# Mutating a minibinder against a DUF4280 domain-containing protein

The target was a DUF4280 domain-containing protein from Actinomycetes, possibly a single domain of it.

Target sequence: MSGNLVNGGTSISCPHGGRVVPASAPSSSGVRADGHPVPTAADVFTVVGCRHTVGGVRHPCATVRWTPARGGVLIDGSPVLLDTTPALCFSAALVPQGPPVVAAGASRGVSSR

Starting minibinder: HFYLKRIEKAFNEQGYNAIIEKKGDIVILEIYDPKTGTTITSEFELEELYDVLKILEQIFGIEFN

This is the structural model for those sequences.
Amino acid sequence: MSGNLVNGGTSISCPHGGRVVPASAPSSSGVRADGHPVPTAADVFTVVGCRHTVGGVRHPCATVRWTPARGGVLIDGSPVLLDTTPALCFSAALVPQGPPVVAAGASRGVSSR
Amino acid sequence: HFYLKRIEKAFNEQGYNAIIEKKGDIVILEIYDPKTGTTITSEFELEELYDVLKILEQIFGIEFN
């Protein structure tokens, strides 16, 4: 379980440059890192500003689904998210669009587990 | 192990209720924050200790030197 903790100040984007944000106030309101709330897999993440098209048709990312590994750090039973946590961005039609890009792992092509 | 007890003590000195147990190669930790009612838990292999501590340091703002 290596990686850097995702918090409310972490810059996350979809593969097309949309901004990934928590949909609402974090469920773990008492837990903060660097003054930001710490989200978990129980929180809903959405994508704002994705302009992706396929053949001229709008096909933007809308949500992110995280699949944290077993044995991570849990806040009230929900696993925290790391910049290495597997995830996929999805369109509103639930079509996978690719993994999100977390700024802490910004080195292109050299991020490994 | 004395290092696990030092970690436990560091949390308790910050006002948390921390319990860290070692069962063979598995470490089980539970950290309760009485001010917020939040419980942080983890179960991991002892070899993963430093990776887990880095996450806990980011959450709690405590350095385990």

All structures and binding effects described here were computed, and none was measured.

## Ile40Asn/Val52Ile

The binder's Ile40, on strand 3, rested against target Ile75, while its Val52, on helix 2, met target Met1. Changing both was predicted to impair binding severely, and no reliable complex emerged. Polar asparagine probably suited the greasy Ile75 poorly, although either mutation could have been responsible.

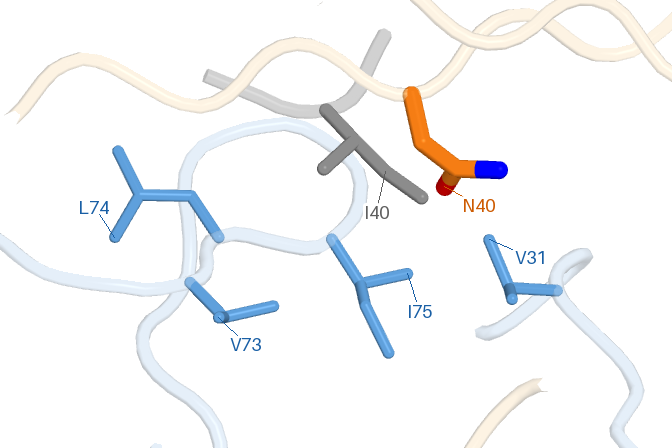
Ile40Asn near Val31, Val73, Leu74 and Ile75, with the old side chain gray, the new one orange and target residues blue. Only one of the repeated predictions is pictured each time, with dashes for its possible hydrogen bonds; only those that persist from model to model count as bonds in the text.

## Ala10Ile/Ile55Val

Ala10, on binder helix 1, had no stable target contact, whereas Ile55, on helix 2, lay against target Val73 and Leu82. This mutant was predicted to bind more tightly and became the baseline. Val55 kept both partners, Ile10 made no lasting contact, and binder Val52 left Met1. The smaller valine may have fitted more comfortably, but Ile10 could also have helped through the binder's fold.

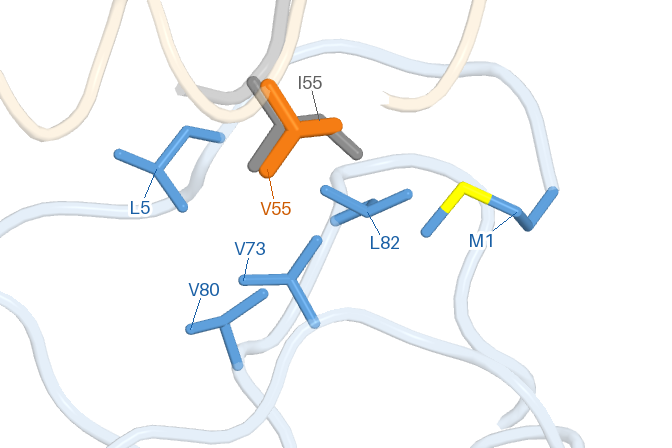
Ile55Val among target Met1, Leu5, Val73, Val80 and Leu82.

## Thr39Lys/Val52Leu

The backbone of binder Thr39 hydrogen-bonded to target Asp76, and binder Val52 now only grazed target Val73. The mutant scored far below the baseline. Its placement was uncertain, leaving the cause unexplained, though both pairs that enlarged Val52 had fared badly.

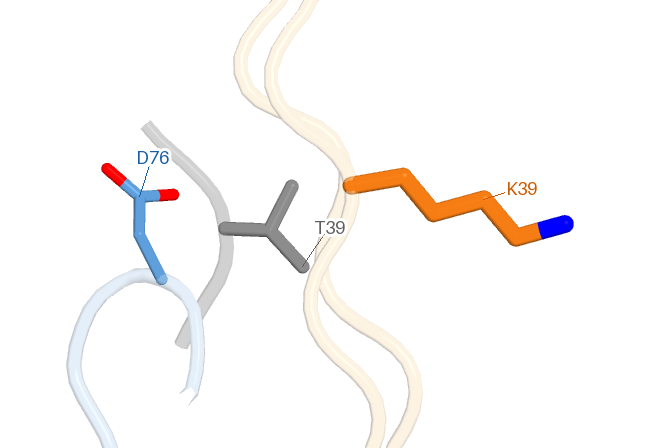
Thr39Lys beside target Asp76, overlaid on the baseline's pose.

## Thr41Pro

Thr41, on binder strand 3, shared a backbone hydrogen bond with target Leu74. By the model, proline here made binding much less likely. No dependable pose was found. Proline lacks an amide hydrogen and restricts the backbone, so it probably disrupted the strand's pairing with the target.

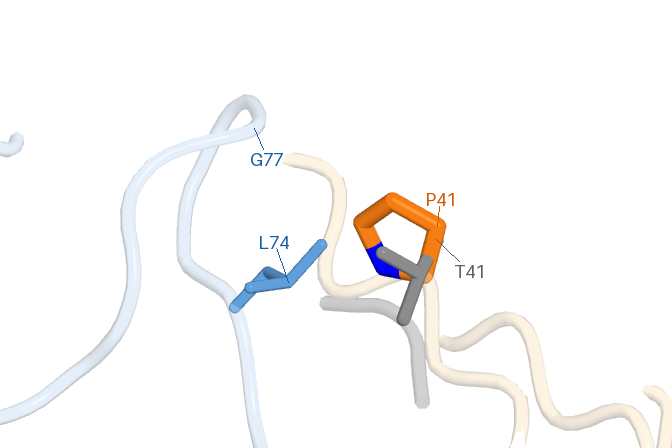
Thr41Pro near target Leu74 and Gly77.

## Thr36Lys

From a binder loop, Thr36 brushed target Gly30. The lysine mutant scored about level with the baseline and was not kept. Lys36 hydrogen-bonded to the Gly30 backbone, but such a peripheral bond may have offered little over bonding to water.

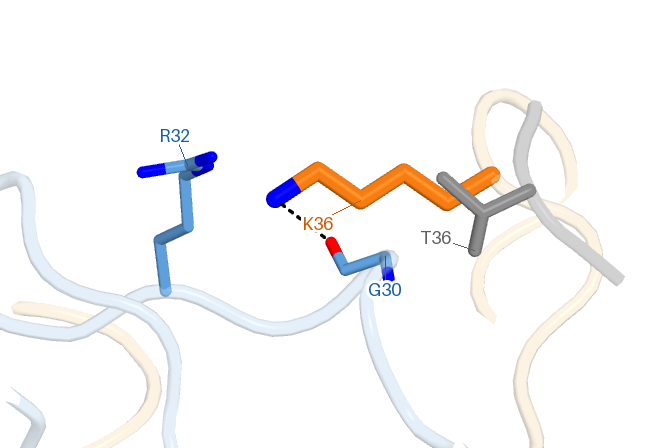
Thr36Lys near target Gly30 and Arg32.

## Val55Arg/Ile59Leu

On binder helix 2, Val55 contacted target Val73 and Leu82, and Ile59 contacted target Leu5. Much weaker binding was predicted for this pair. Arg55 retained both partners, and Leu59 added target Val38 and Val73. A bulky, charged group among hydrophobic residues was the likelier problem, though this mutant could not separate the two changes.

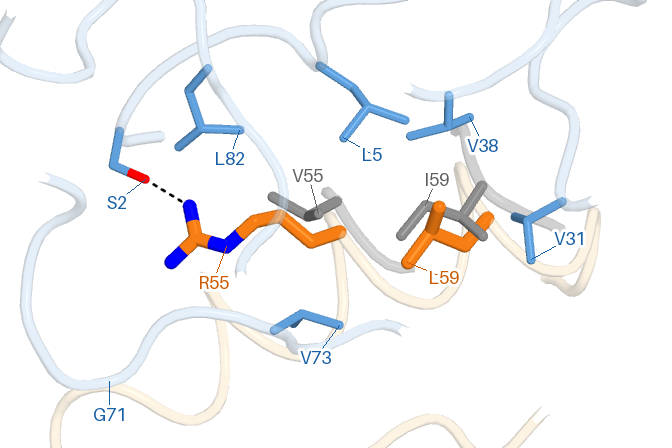
Val55Arg/Ile59Leu near target Leu5, Val38, Val73 and Leu82.

## Ile40Leu/Phe44Ile

Along binder strand 3, Ile40 leaned on target Ile75 and Phe44 skimmed target Gly71. The mutant was less likely to bind, by the model. Leu40 reached both Val73 and Ile75, and Ile44 settled against Gly71, but binder Ser42 lost its packing against Val73. Removing the Phe44 ring might also have loosened the binder's fold.

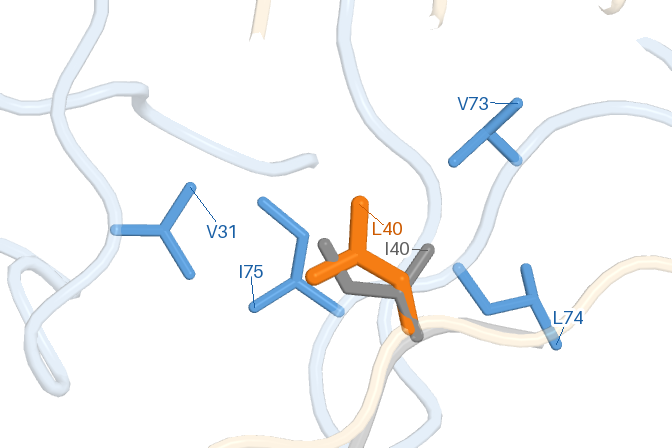
Ile40Leu near target Val31, Val73, Leu74 and Ile75.

## Glu43Asp/Gln58Ile

Binder Glu43 lightly touched target Gly71, while Gln58, on helix 2, lay against target Leu5 and hydrogen-bonded to its backbone. Together the mutations were predicted to impair binding. Asp43 only skirted target Arg70 through Gly72, and Ile58 kept the packing without the bond. Binder Glu48 and Val52 gained contacts with Met1, but Val55 lost Leu82. The missing Gln58 bond plausibly contributed.

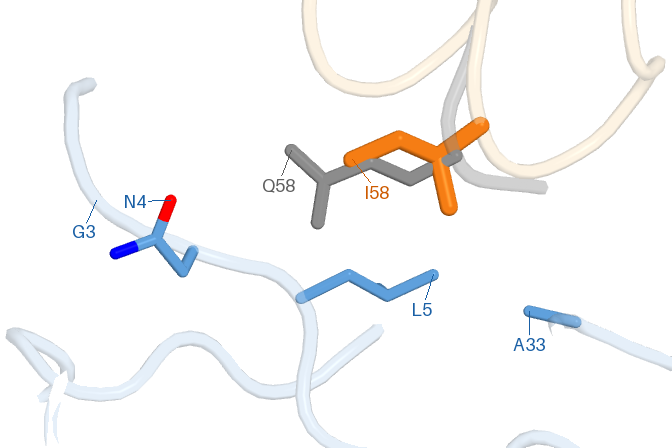
Gln58Ile near target Gly3, Asn4, Leu5 and Ala33.

## Val55Arg

This mutant changed only binder Val55, the neighbor of target Val73 and Leu82. It fell far below the baseline. Arg55 gained a hydrogen bond to the backbone of target Gly3, but binder Asp51 lost target Ser2, Ile59 lost Leu5, and Gln58 lost its bond to Leu5. Arginine alone was thus enough for a large predicted loss, probably by displacing helix 2.

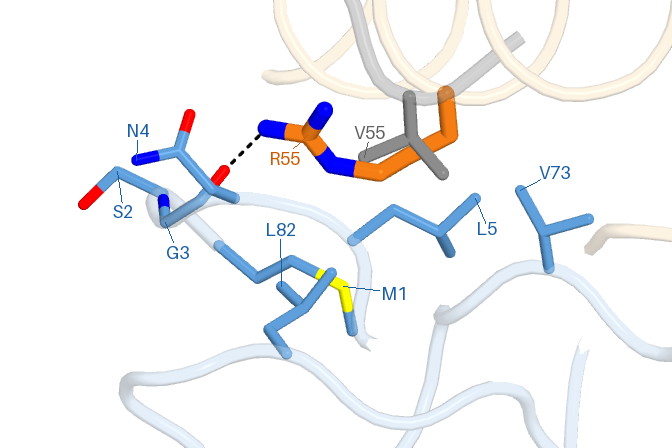
Val55Arg among target Gly3, Leu5, Val73 and Leu82.

## Gly37Tyr

Gly37, on binder strand 3, made glancing contact with target Asp76. Tyrosine left predicted binding essentially unchanged and was not carried forward. Its contact with Asp76 remained marginal, although binder Thr36 settled against target Gly30. The ring apparently found little to grip.

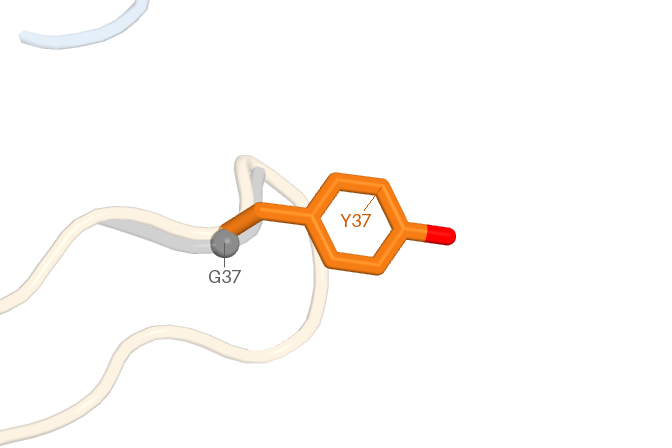
Gly37Tyr, with no target residue near enough to be drawn.

## Val55Phe

Phenylalanine next replaced binder Val55 beside target Val73 and Leu82. The mutant was predicted to bind far more weakly. Phe55 additionally reached target Met1 and Gly3, but binder Asp51 lost Ser2, Leu56 lost Val73, and Gln58 lost its bond to Leu5. Since an uncharged ring caused disruption much like arginine's, size appeared to be the shared problem.

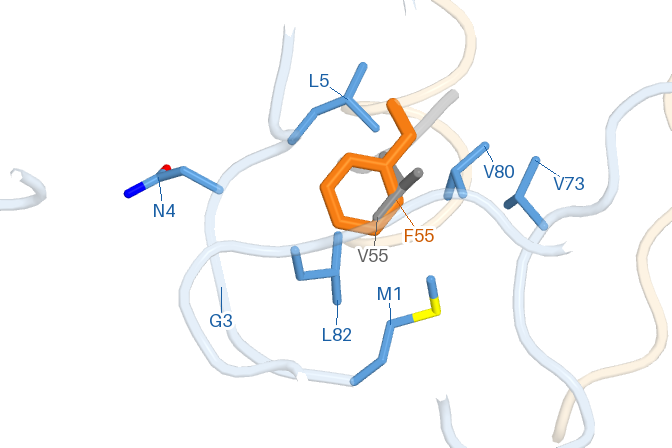
Val55Phe among target Met1, Gly3, Val73 and Leu82.

## Ile59Glu

Binder Ile59 sat against target Leu5. Glutamate here was predicted to impair binding greatly. Glu59 touched Leu5 and Ile75, probably paying to shed water beside side chains that could not balance its charge. Binder Lys54 also approached target Arg108, a potentially repulsive pairing.

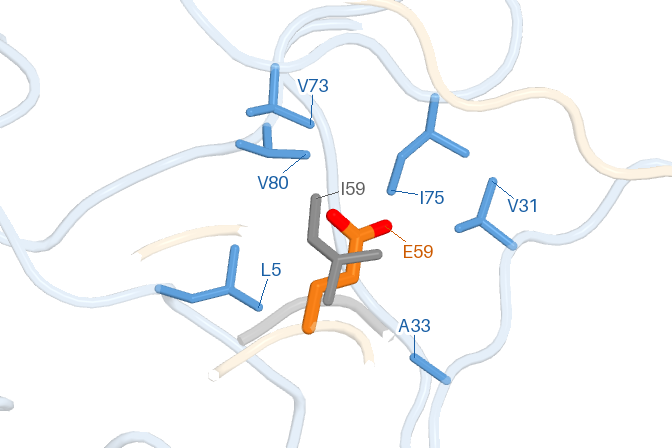
Ile59Glu near target Leu5, Val73 and Ile75.

## Glu43Val/Leu56Lys

Binder Glu43 was in faint contact with target Gly71, and Leu56, on helix 2, rested on target Val73. The model rated this mutant much less likely to bind and could not place it confidently. Charged lysine beside Val73 was a plausible cause, although Val43 could have contributed.

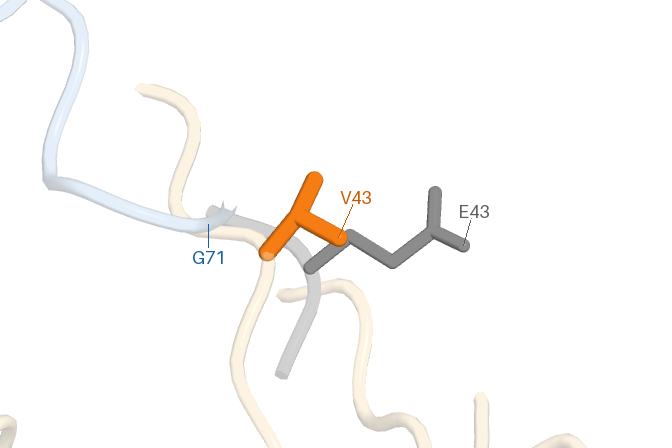
Glu43Val beside target Gly71.

## Leu56Phe/Gln58Asn

Binder Leu56 met target Val73, while Gln58 supplied packing and a hydrogen bond to target Leu5. The pair scored far below the baseline. Both new residues kept their packing partners, but the bond disappeared and binder Val55 lost Leu82. Asparagine may have been too short, or phenylalanine too bulky.

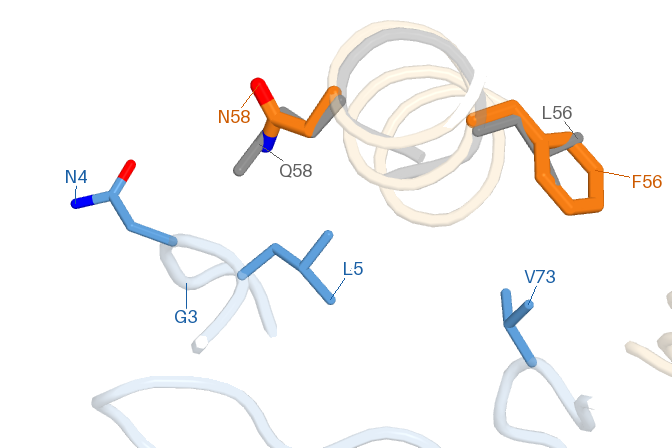
Leu56Phe/Gln58Asn near target Gly3, Asn4, Leu5 and Val73.

## Ser42Glu/Leu56Ala

Binder Ser42 hydrogen-bonded to the backbone of target Gly72 and, like binder Leu56, touched Val73. Predicted binding became far weaker with these mutations. No trustworthy pose remained. Glutamate probably could not reproduce serine's short-range bond, and alanine offered less hydrophobic surface, but their effects were not separated.

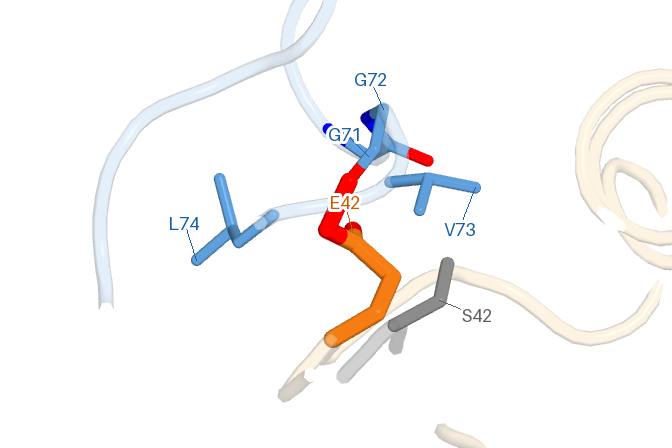
Ser42Glu near target Gly71, Gly72, Val73 and Leu74.

## Ile40Phe

Binder Ile40, against target Ile75, was now changed alone. Phenylalanine was predicted to improve binding, and this mutant became the baseline. Phe40 spanned target Val31 and Ile75, while binder Thr38 gave up Val31. The ring probably covered this hydrophobic patch better than isoleucine. Neither asparagine nor leucine had reached Val31 in a reliable pose, though both had come with second mutations.

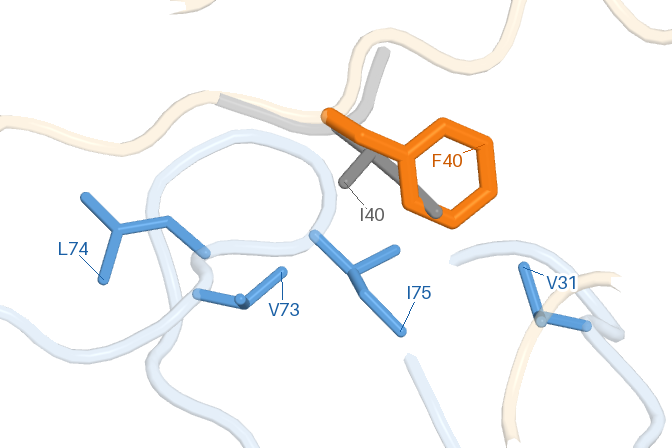
Ile40Phe among target Val31, Val73, Leu74 and Ile75.

## Gln58Tyr/Ile59Thr

In the new baseline, binder Gln58 hydrogen-bonded to target Asn4 and the Leu5 backbone, and Ile59 lay against Leu5 and Val73. The mutant scored far lower. Tyr58 still packed against Leu5 but made neither bond, while Thr59 only grazed target Leu5, Arg32 and Ala33. Both losses probably weakened the hold of helix 2.

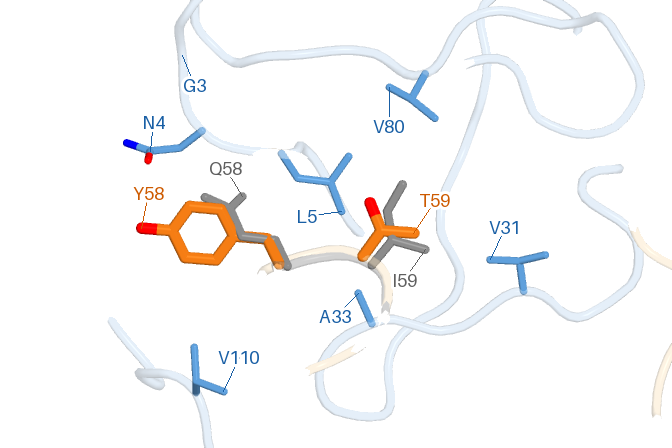
Gln58Tyr/Ile59Thr near target Asn4, Leu5, Val31 and Ala33.

## The final design and what the predictions favored

The best design carried Ala10Ile/Ile40Phe/Ile55Val. It was predicted to bind far more tightly than the starting minibinder, with a confidently modelled interface.

Final sequence: HFYLKRIEKIFNEQGYNAIIEKKGDIVILEIYDPKTGTTFTSEFELEELYDVLKVLEQIFGIEFN

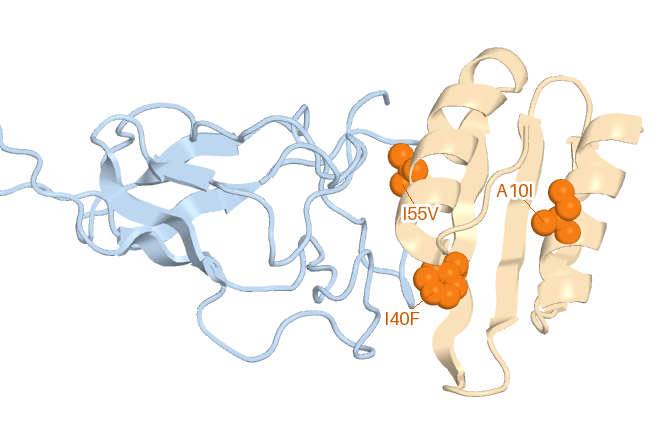
The final complex, with the target pale blue, the binder pale orange and mutated side chains as orange spheres.

On binder strand 3, the predictions favored a backbone free to pair with the target: Thr39 with Asp76, and Thr41 with Leu74. Position 40 suited an aromatic ring across target Val31 and Ile75, and a small serine at 42 supplied the bond to target Gly72.

On helix 2, they favored modestly sized hydrophobic residues, with Val55, Leu56 and Ile59 covering target Leu5, Val73 and Leu82. Gln58 bonded to target Asn4 and Leu5, while Asp51 rested against target Met1 and Ser2. The support for keeping binder Ser42, Leu56 and Gln58 came only from paired mutations.

The clearest things to avoid were proline at binder position 41, bulk at 55 and negative charge at 59. Larger side chains at peripheral positions 36 and 37 brought no predicted gain, and extra contacts did not pay when they cost existing ones along helix 2.